# Reading a minibinder's interface with an iron transport-associated domain

The binder covers a patch of methionines, aromatic rings and branched aliphatic side chains, interspersed with polar groups, on the iron transport-associated domain protein of the Bacillus cereus group. Helices, strands and loops all contribute to this surface.

Target: GSHMASDPKNLKDGQYDIAFKVLKDKTEEISMMNQYVVSPARLTVKDGKKYIAMTLKNSEWITKFQTEKNGGFADAKVVSEDKAANTRVVEFEANDLFAKLNAKVKVDIDSMNYHHFYDVQIQFDPTKI

Starting binder, 63 residues: MDFKEKRKVFRDTLEIVATLKDDNPEFREFIKENAEKLKSEDSKERVAEILMEQFEKFLKENF

In silico complex, binder last:
Amino acid sequence: GSHMASDPKNLKDGQYDIAFKVLKDKTEEISMMNQYVVSPARLTVKDGKKYIAMTLKNSEWITKFQTEKNGGFADAKVVSEDKAANTRVVEFEANDLFAKLNAKVKVDIDSMNYHHFYDVQIQFDPTKI
Amino acid sequence: MDFKEKRKVFRDTLEIVATLKDDNPEFREFIKENAEKLKSEDSKERVAEILMEQFEKFLKENF
């Protein structure tokens, strides 16, 4: 493997930026969700585990972000919010940066009584860490 | 049905559609293609219903 700091198969503990895109479930098509995330995300590697911190825009409407974990879906941890900017940062584990990560997005717009989950997949680009 | 509630839903729907049009060129084109249907409506309640239907369809097709 590479001895450079950014070898994606042998990342040392630390923090990195990682590009990604959000795809419509089970396709190679860009999901509209891609307009409501900020790329790159922050990747934290600690004790052999990889955590992604991702900024979500339109936080008032996009009220849940869940990722697949242990055969189910779990809410990503909210690690910060900025109500003035209508954003929040969520953190989730991403064990294999070379595989698509299944996720769910909840859209809630209470004034319209609109509530719906959408399936998406996150595709990372670990070759450009 | 409460008249004040209907007016609030209409205004909220228009604000959301306007925000999405500003942020999403694909939605802007989608709404433009349907604009003629809205021009023939003389009821704010019916306009809000059509806009909500278009909003839901757009989201389902693009997420």

Every structure and outcome here is computed, with binding judged from modelled complexes rather than measured. Each mutant carries substitutions in the binder and is compared with the incumbent, the best design so far.

## T19D and L59F

What do an acid in helix 1 and a ring in helix 3 do?

Result: The pair is predicted to improve binding and becomes the incumbent. Binder Phe59 meets target Met32, Tyr114 and Tyr118 as leucine did, plausibly filling this hydrophobic site better. Binder Asp19 gives up threonine's contact with target Trp61. Neither substitution is tested alone.

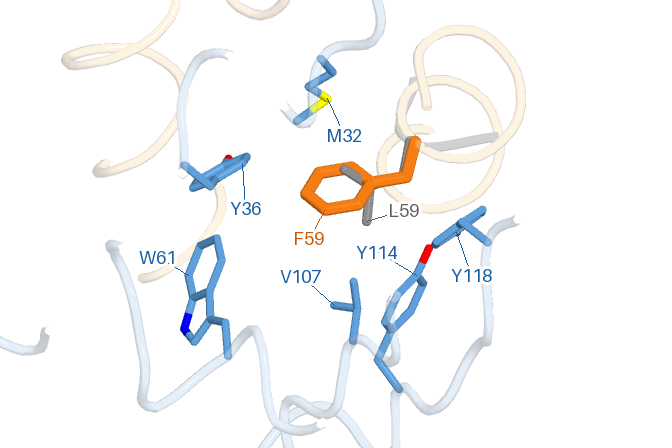
L59F near target Met32, Tyr114 and Tyr118, with the old side chain gray, the new one orange and target residues blue. These views use one predicted model apiece and draw its polar contacts as dashes; a bond that most other predictions lack is treated as absent in the text.

## F59L, E61D and N62K

What if leucine returns alongside substitutions near the C-terminus?

Result: Predicted binding is greatly impaired. No reliable placement emerges, so the fate of the backbone hydrogen bonds from binder Glu61 to target Lys24 and binder Asn62 to target Met32 is unknown. Losing the ring may contribute.

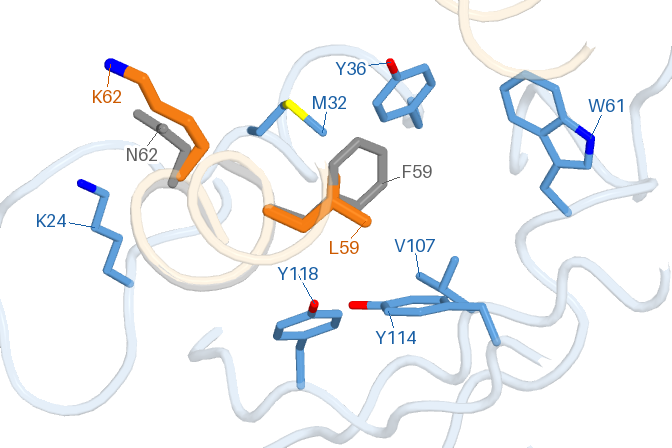
F59L and N62K near target Lys24, Met32 and Tyr118.

## E56L and F58W

Does helix 3 benefit from a leucine and a larger ring?

Result: This mutant is predicted to impair binding. Binder Leu56 still meets target Tyr114, and binder Trp58 target Met32. Elsewhere, binder Asn24 loses its hydrogen bond to target Gln35, but the contacts offer no clear explanation.

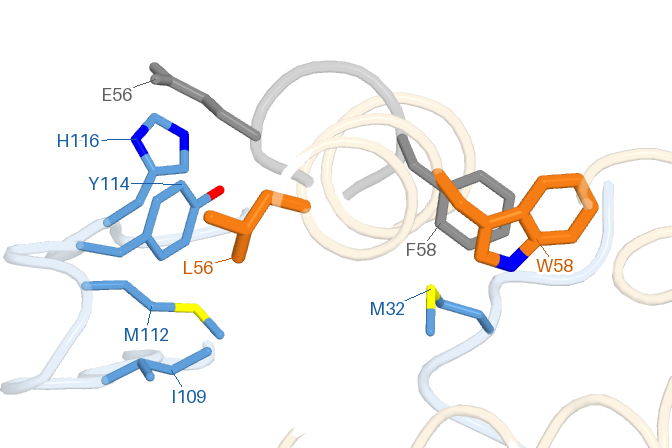
E56L and F58W near target Met32 and Tyr114.

## N24S, F55V and E61K

How do two smaller side chains and a charge reversal fare?

Result: Predicted binding is essentially unchanged, and the incumbent stays. Binder Ser24 only grazes target Gln35, while binder Val55 drops phenylalanine's contacts with target Ile109, Met112 and Tyr114, suggesting that ring is dispensable. Binder Lys61 keeps the bond to target Lys24, which uses the binder's backbone.

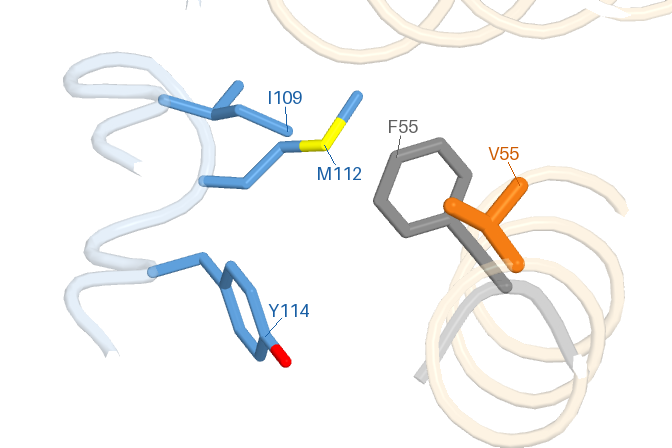
F55V near target Ile109, Met112 and Tyr114.

## V9L and N24S

What if the same loop serine accompanies a longer side chain in helix 1?

Result: The combination is predicted to impair binding severely, and its docking is uncertain. Binder Val9 only brushes target Ser111 in the incumbent. Since N24S was tolerated in the previous mutant, suspicion falls on leucine, though no clash is demonstrated.

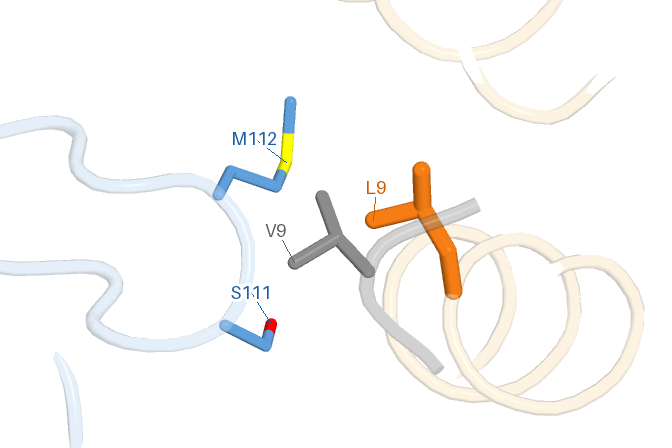
V9L near target Ser111 and Met112.

## N24Q, N62M and F63M

Can glutamine serve in the loop, and methionines at the tail?

Result: A large impairment of binding is predicted. Binder Gln24 hydrogen-bonds to target Gln35 and Tyr36, and the tail's backbone bonds survive. However, binder Met63 loses phenylalanine's contacts with target Tyr36 and Val107 while gaining Val105. A flexible chain may fill this site less well than a ring.

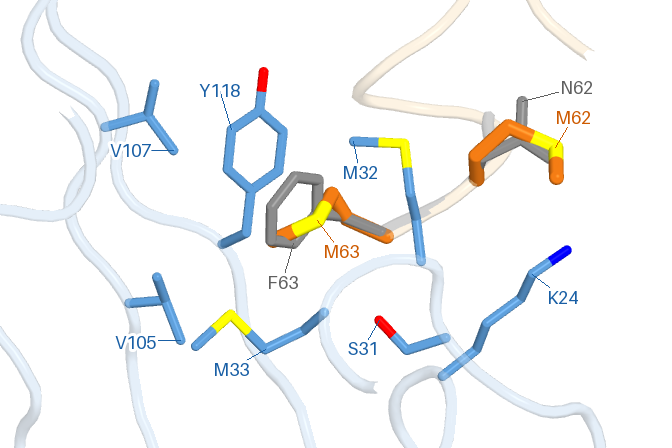
F63M and N62M near target Met32, Met33 and Val107.

## E15K, K39D and F55T

What follows from swapping charges in helices 1 and 2 and putting threonine in helix 3?

Result: Together they are predicted to improve binding, giving a new incumbent. Binder Thr55 retains only target Met112, and neither charged position makes steady contact. Binder Ile16 now reaches target Ile109, binder Leu20 meets target Trp61, and binder Asp23 hydrogen-bonds to target Tyr36, although the bond to target Gln35 goes. Removing bulk may let helix 1 settle closer.

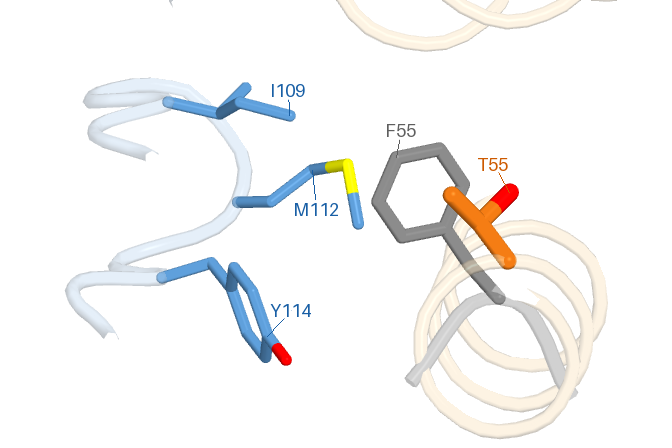
F55T near target Ile109, Met112 and Tyr114.

## M52R, E61K and N62Y

How does helix 3 take two positive charges and a tyrosine?

Result: These substitutions are predicted to impair binding heavily. Binder Arg52 leaves methionine's partner, target Met112, for Asn113 and Tyr114. The binder shifts, losing its Leu20 contact with target Trp61 and its Asp23 bond to target Tyr36. The backbone bonds at binder positions 61 and 62 persist, making arginine the likelier cause.

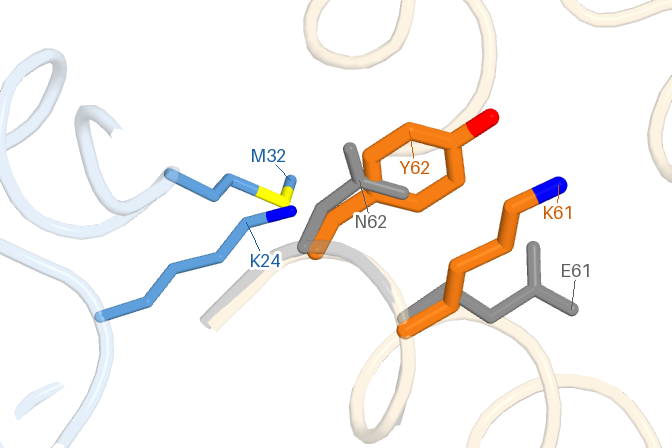
N62Y and E61K near target Lys24 and Met32.

## A48R and N62Y

What if that tyrosine comes with an arginine earlier in helix 3?

Result: The mutant is predicted to improve binding and takes over as incumbent. Binder Arg48 hydrogen-bonds to the backbone of target Ser111, beyond alanine's reach, and binder Thr13 gains a bond to that backbone too. Binder Tyr62 keeps asparagine's backbone bond and contact with target Met32. The new bonds are a plausible explanation, but tyrosine may share the credit.

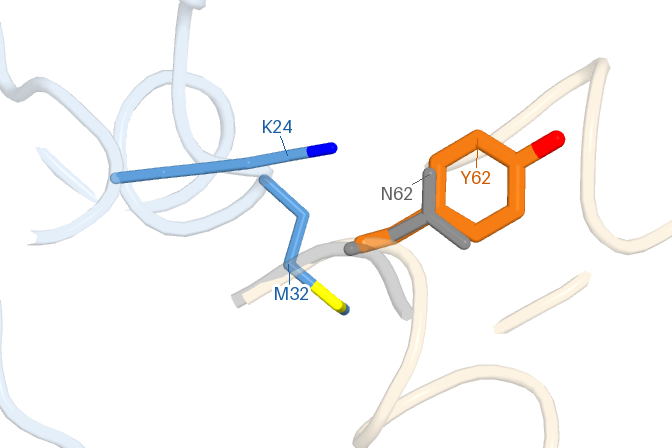
N62Y near target Lys24 and Met32.

## E56D and F63W

What comes of a shorter acid and a larger terminal ring?

Result: The pair is predicted to impair binding. Binder Asp56 adds a hydrogen bond to target Tyr114, and binder Trp63 trades target Trp61 for Tyr36 and Ile62. Yet binder Thr13 loses its bonds to target Ser111, so local gains may come at the expense of helix 1.

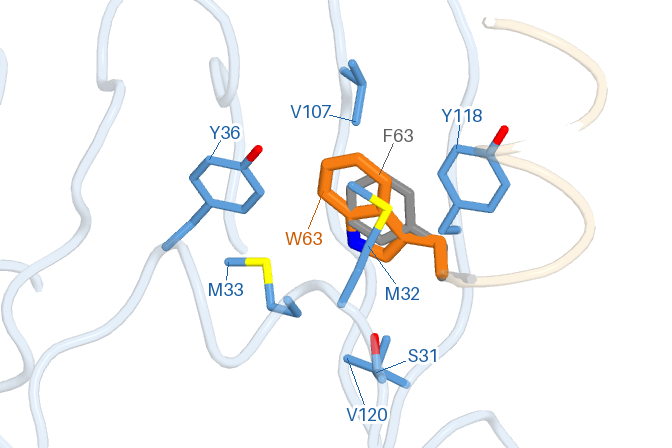
F63W near target Met32, Tyr36 and Tyr118.

## N24S and M52K

Can the loop take serine while helix 3 takes lysine?

Result: Predicted binding is sharply impaired, with no dependable binding mode. In the incumbent, binder Asn24 hydrogen-bonds to target Tyr36 and binder Met52 rests against target Met112. As with arginine, a charge may be a poor partner for that methionine.

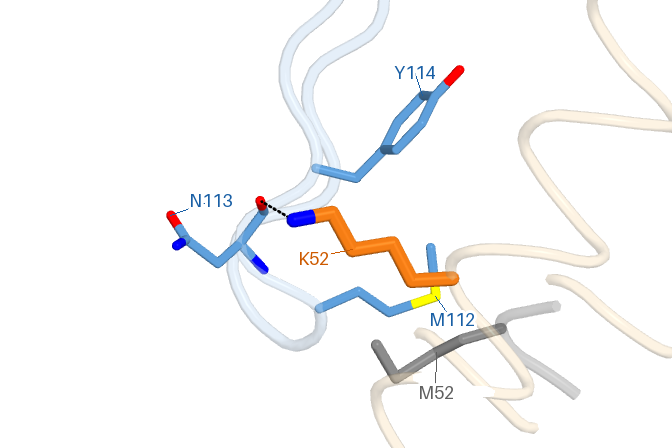
M52K near target Met112, Asn113 and Tyr114.

## V17P, L20I and M52G

What happens when proline, isoleucine and glycine enter the helices?

Result: They are predicted to impair binding drastically, and the complex cannot be modelled convincingly. Proline and glycine both tend to destabilize helices. Glycine also removes the side chain meeting target Met112, while isoleucine reshapes the one meeting target Trp61.

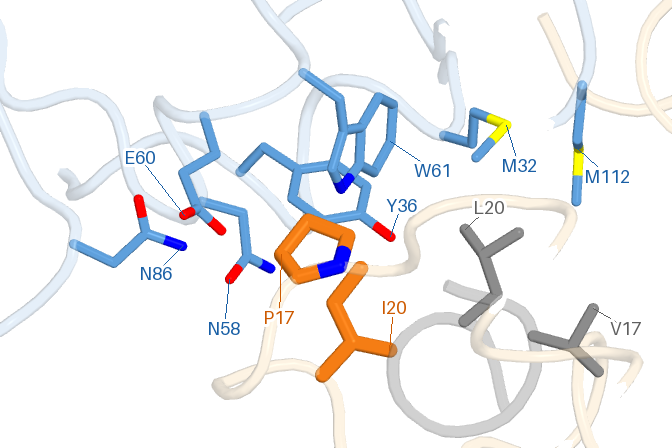
L20I and V17P, laid onto the incumbent's pose, near target Tyr36, Trp61 and Met112.

## V9F, F58N and F59Q

Can helix 1 gain a ring while helix 3 exchanges two for amides?

Result: The prediction is a major impairment of binding, without a trustworthy pose. In the incumbent, binder Phe58 meets target Met32, and binder Phe59 lies among target Met32, Trp61, Val107, Ile109, Tyr114 and Tyr118. Amides probably suit this greasy surface poorly, though V9F may also contribute.

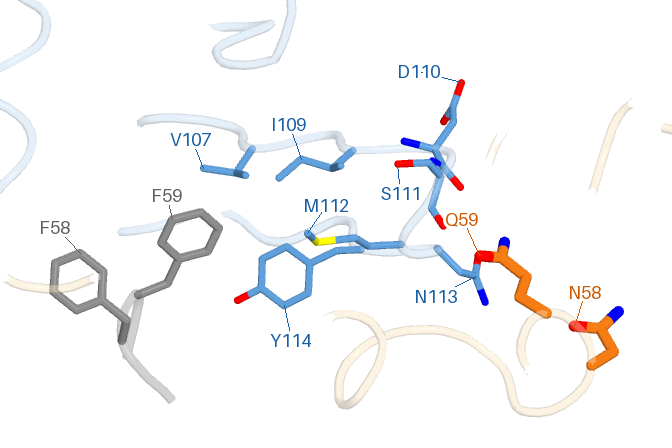
F59Q and F58N, laid onto the incumbent's pose, near target Val107, Ile109 and Tyr114.

## D12T and N24M

What do threonine in helix 1 and methionine in the loop bring?

Result: This mutant is predicted to impair binding greatly. Binder Thr12 sits against target Ser111, which aspartate only skims. Binder Met24 touches target Met32 and Gln35 but loses asparagine's hydrogen bond to target Tyr36, a possible cost.

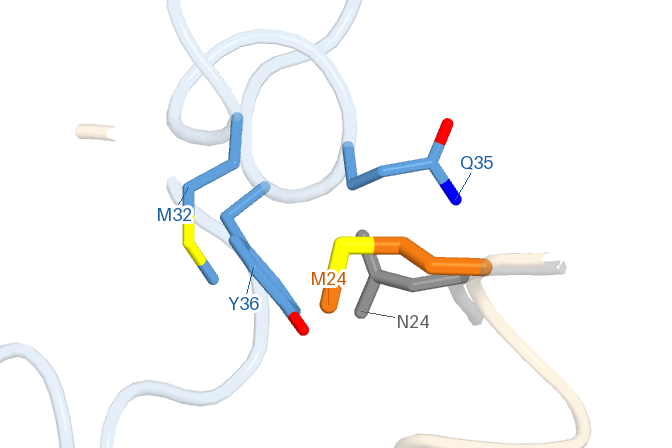
N24M near target Met32, Gln35 and Tyr36.

## V9A and R48N

What if side chains shorten in helices 1 and 3?

Result: Shortening both is predicted to impair binding substantially. Binder Ala9 and Asn48 no longer reach target Ser111, and binder Thr13 loses its bond to that residue's backbone. This supports the value of holding that serine, without separating the substitutions.

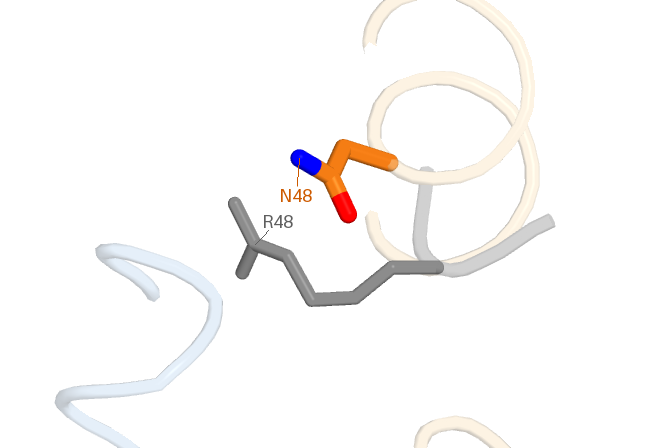
R48N, with the old binder laid onto the new pose and no target residue close enough to draw.

## D12E and F63L

How do a longer acid and a terminal leucine compare?

Result: They are predicted to impair binding. Binder Glu12, like aspartate, hardly meets target Ser111. Binder Leu63 keeps the backbone bond to target Ser31 but loses target Trp61 and Val107, suggesting an underfilled site. Binder Asp19 also comes near target Glu60, a possible repulsion.

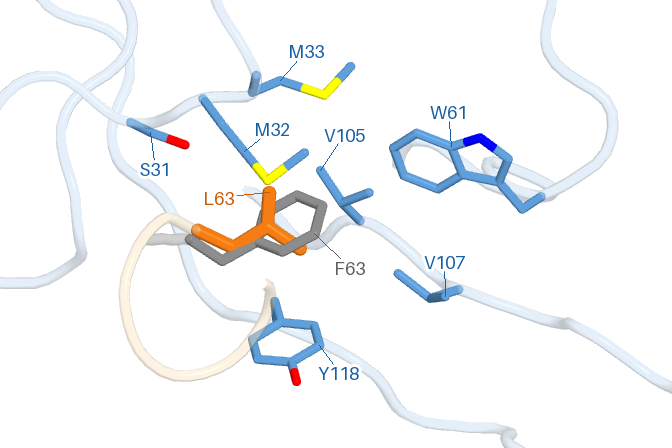
F63L near target Ser31, Trp61 and Val107.

## I16S and N24D

What do serine in helix 1 and aspartate in the loop change?

Result: A severe impairment of binding is predicted, leaving the pose unresolved. Serine is probably too small and polar to replace binder Ile16 against target Trp61, Ile109 and Met112. Aspartate adds a charge where binder Asn24 bonds to target Tyr36.

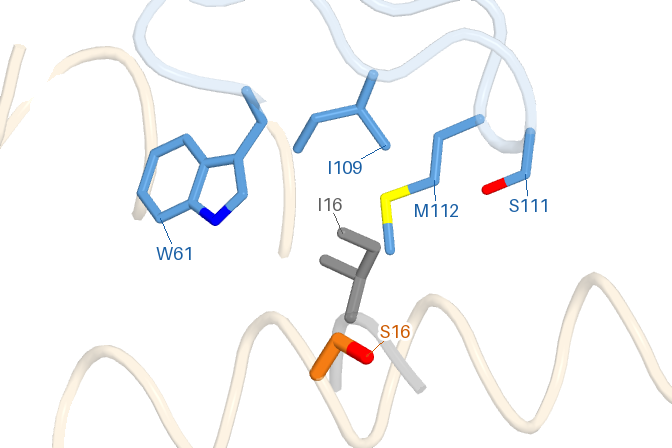
I16S, laid onto the incumbent's pose, near target Trp61, Ile109 and Met112.

## What this target wants from a binder

The best design carries T19D, L59F, E15K, K39D, F55T, A48R and N62Y. It is predicted to bind far better than the start, with a confidently modelled interface.

Final binder: MDFKEKRKVFRDTLKIVADLKDDNPEFREFIKENAEKLDSEDSKERVREILMEQTEKFFKEYF

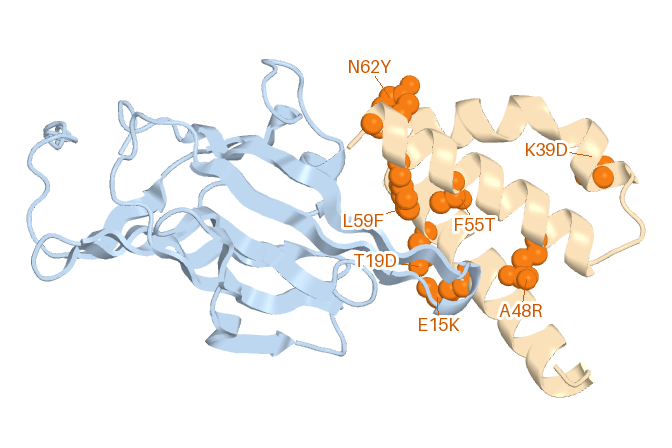
The final complex, with the target pale blue, the binder pale orange and side chains that differ from the start as orange spheres.

The predictions favor phenylalanines at binder positions 58, 59 and 63, gathered around target Met32, with the latter two reaching target Val107 and Tyr118. They favor nonpolar binder Ile16 and Leu20 against target Trp61, and binder Met52 against target Met112, where a small residue suffices at binder position 55.

Hydrogen bonds frame this core. Binder Thr13 and Arg48 hold target Ser111, with binder Val9 alongside, and binder Asp23 and Asn24 engage target Tyr36. The binder's last three residues bond through their backbone to target Lys24, Met32 and Ser31.

Because substitutions always come in groups, individual preferences remain inferences. The predictions argue against charge at binder position 52, polar replacements at 16, 58 or 59, resizing Val9, replacing Phe63, and putting proline or glycine inside the helices.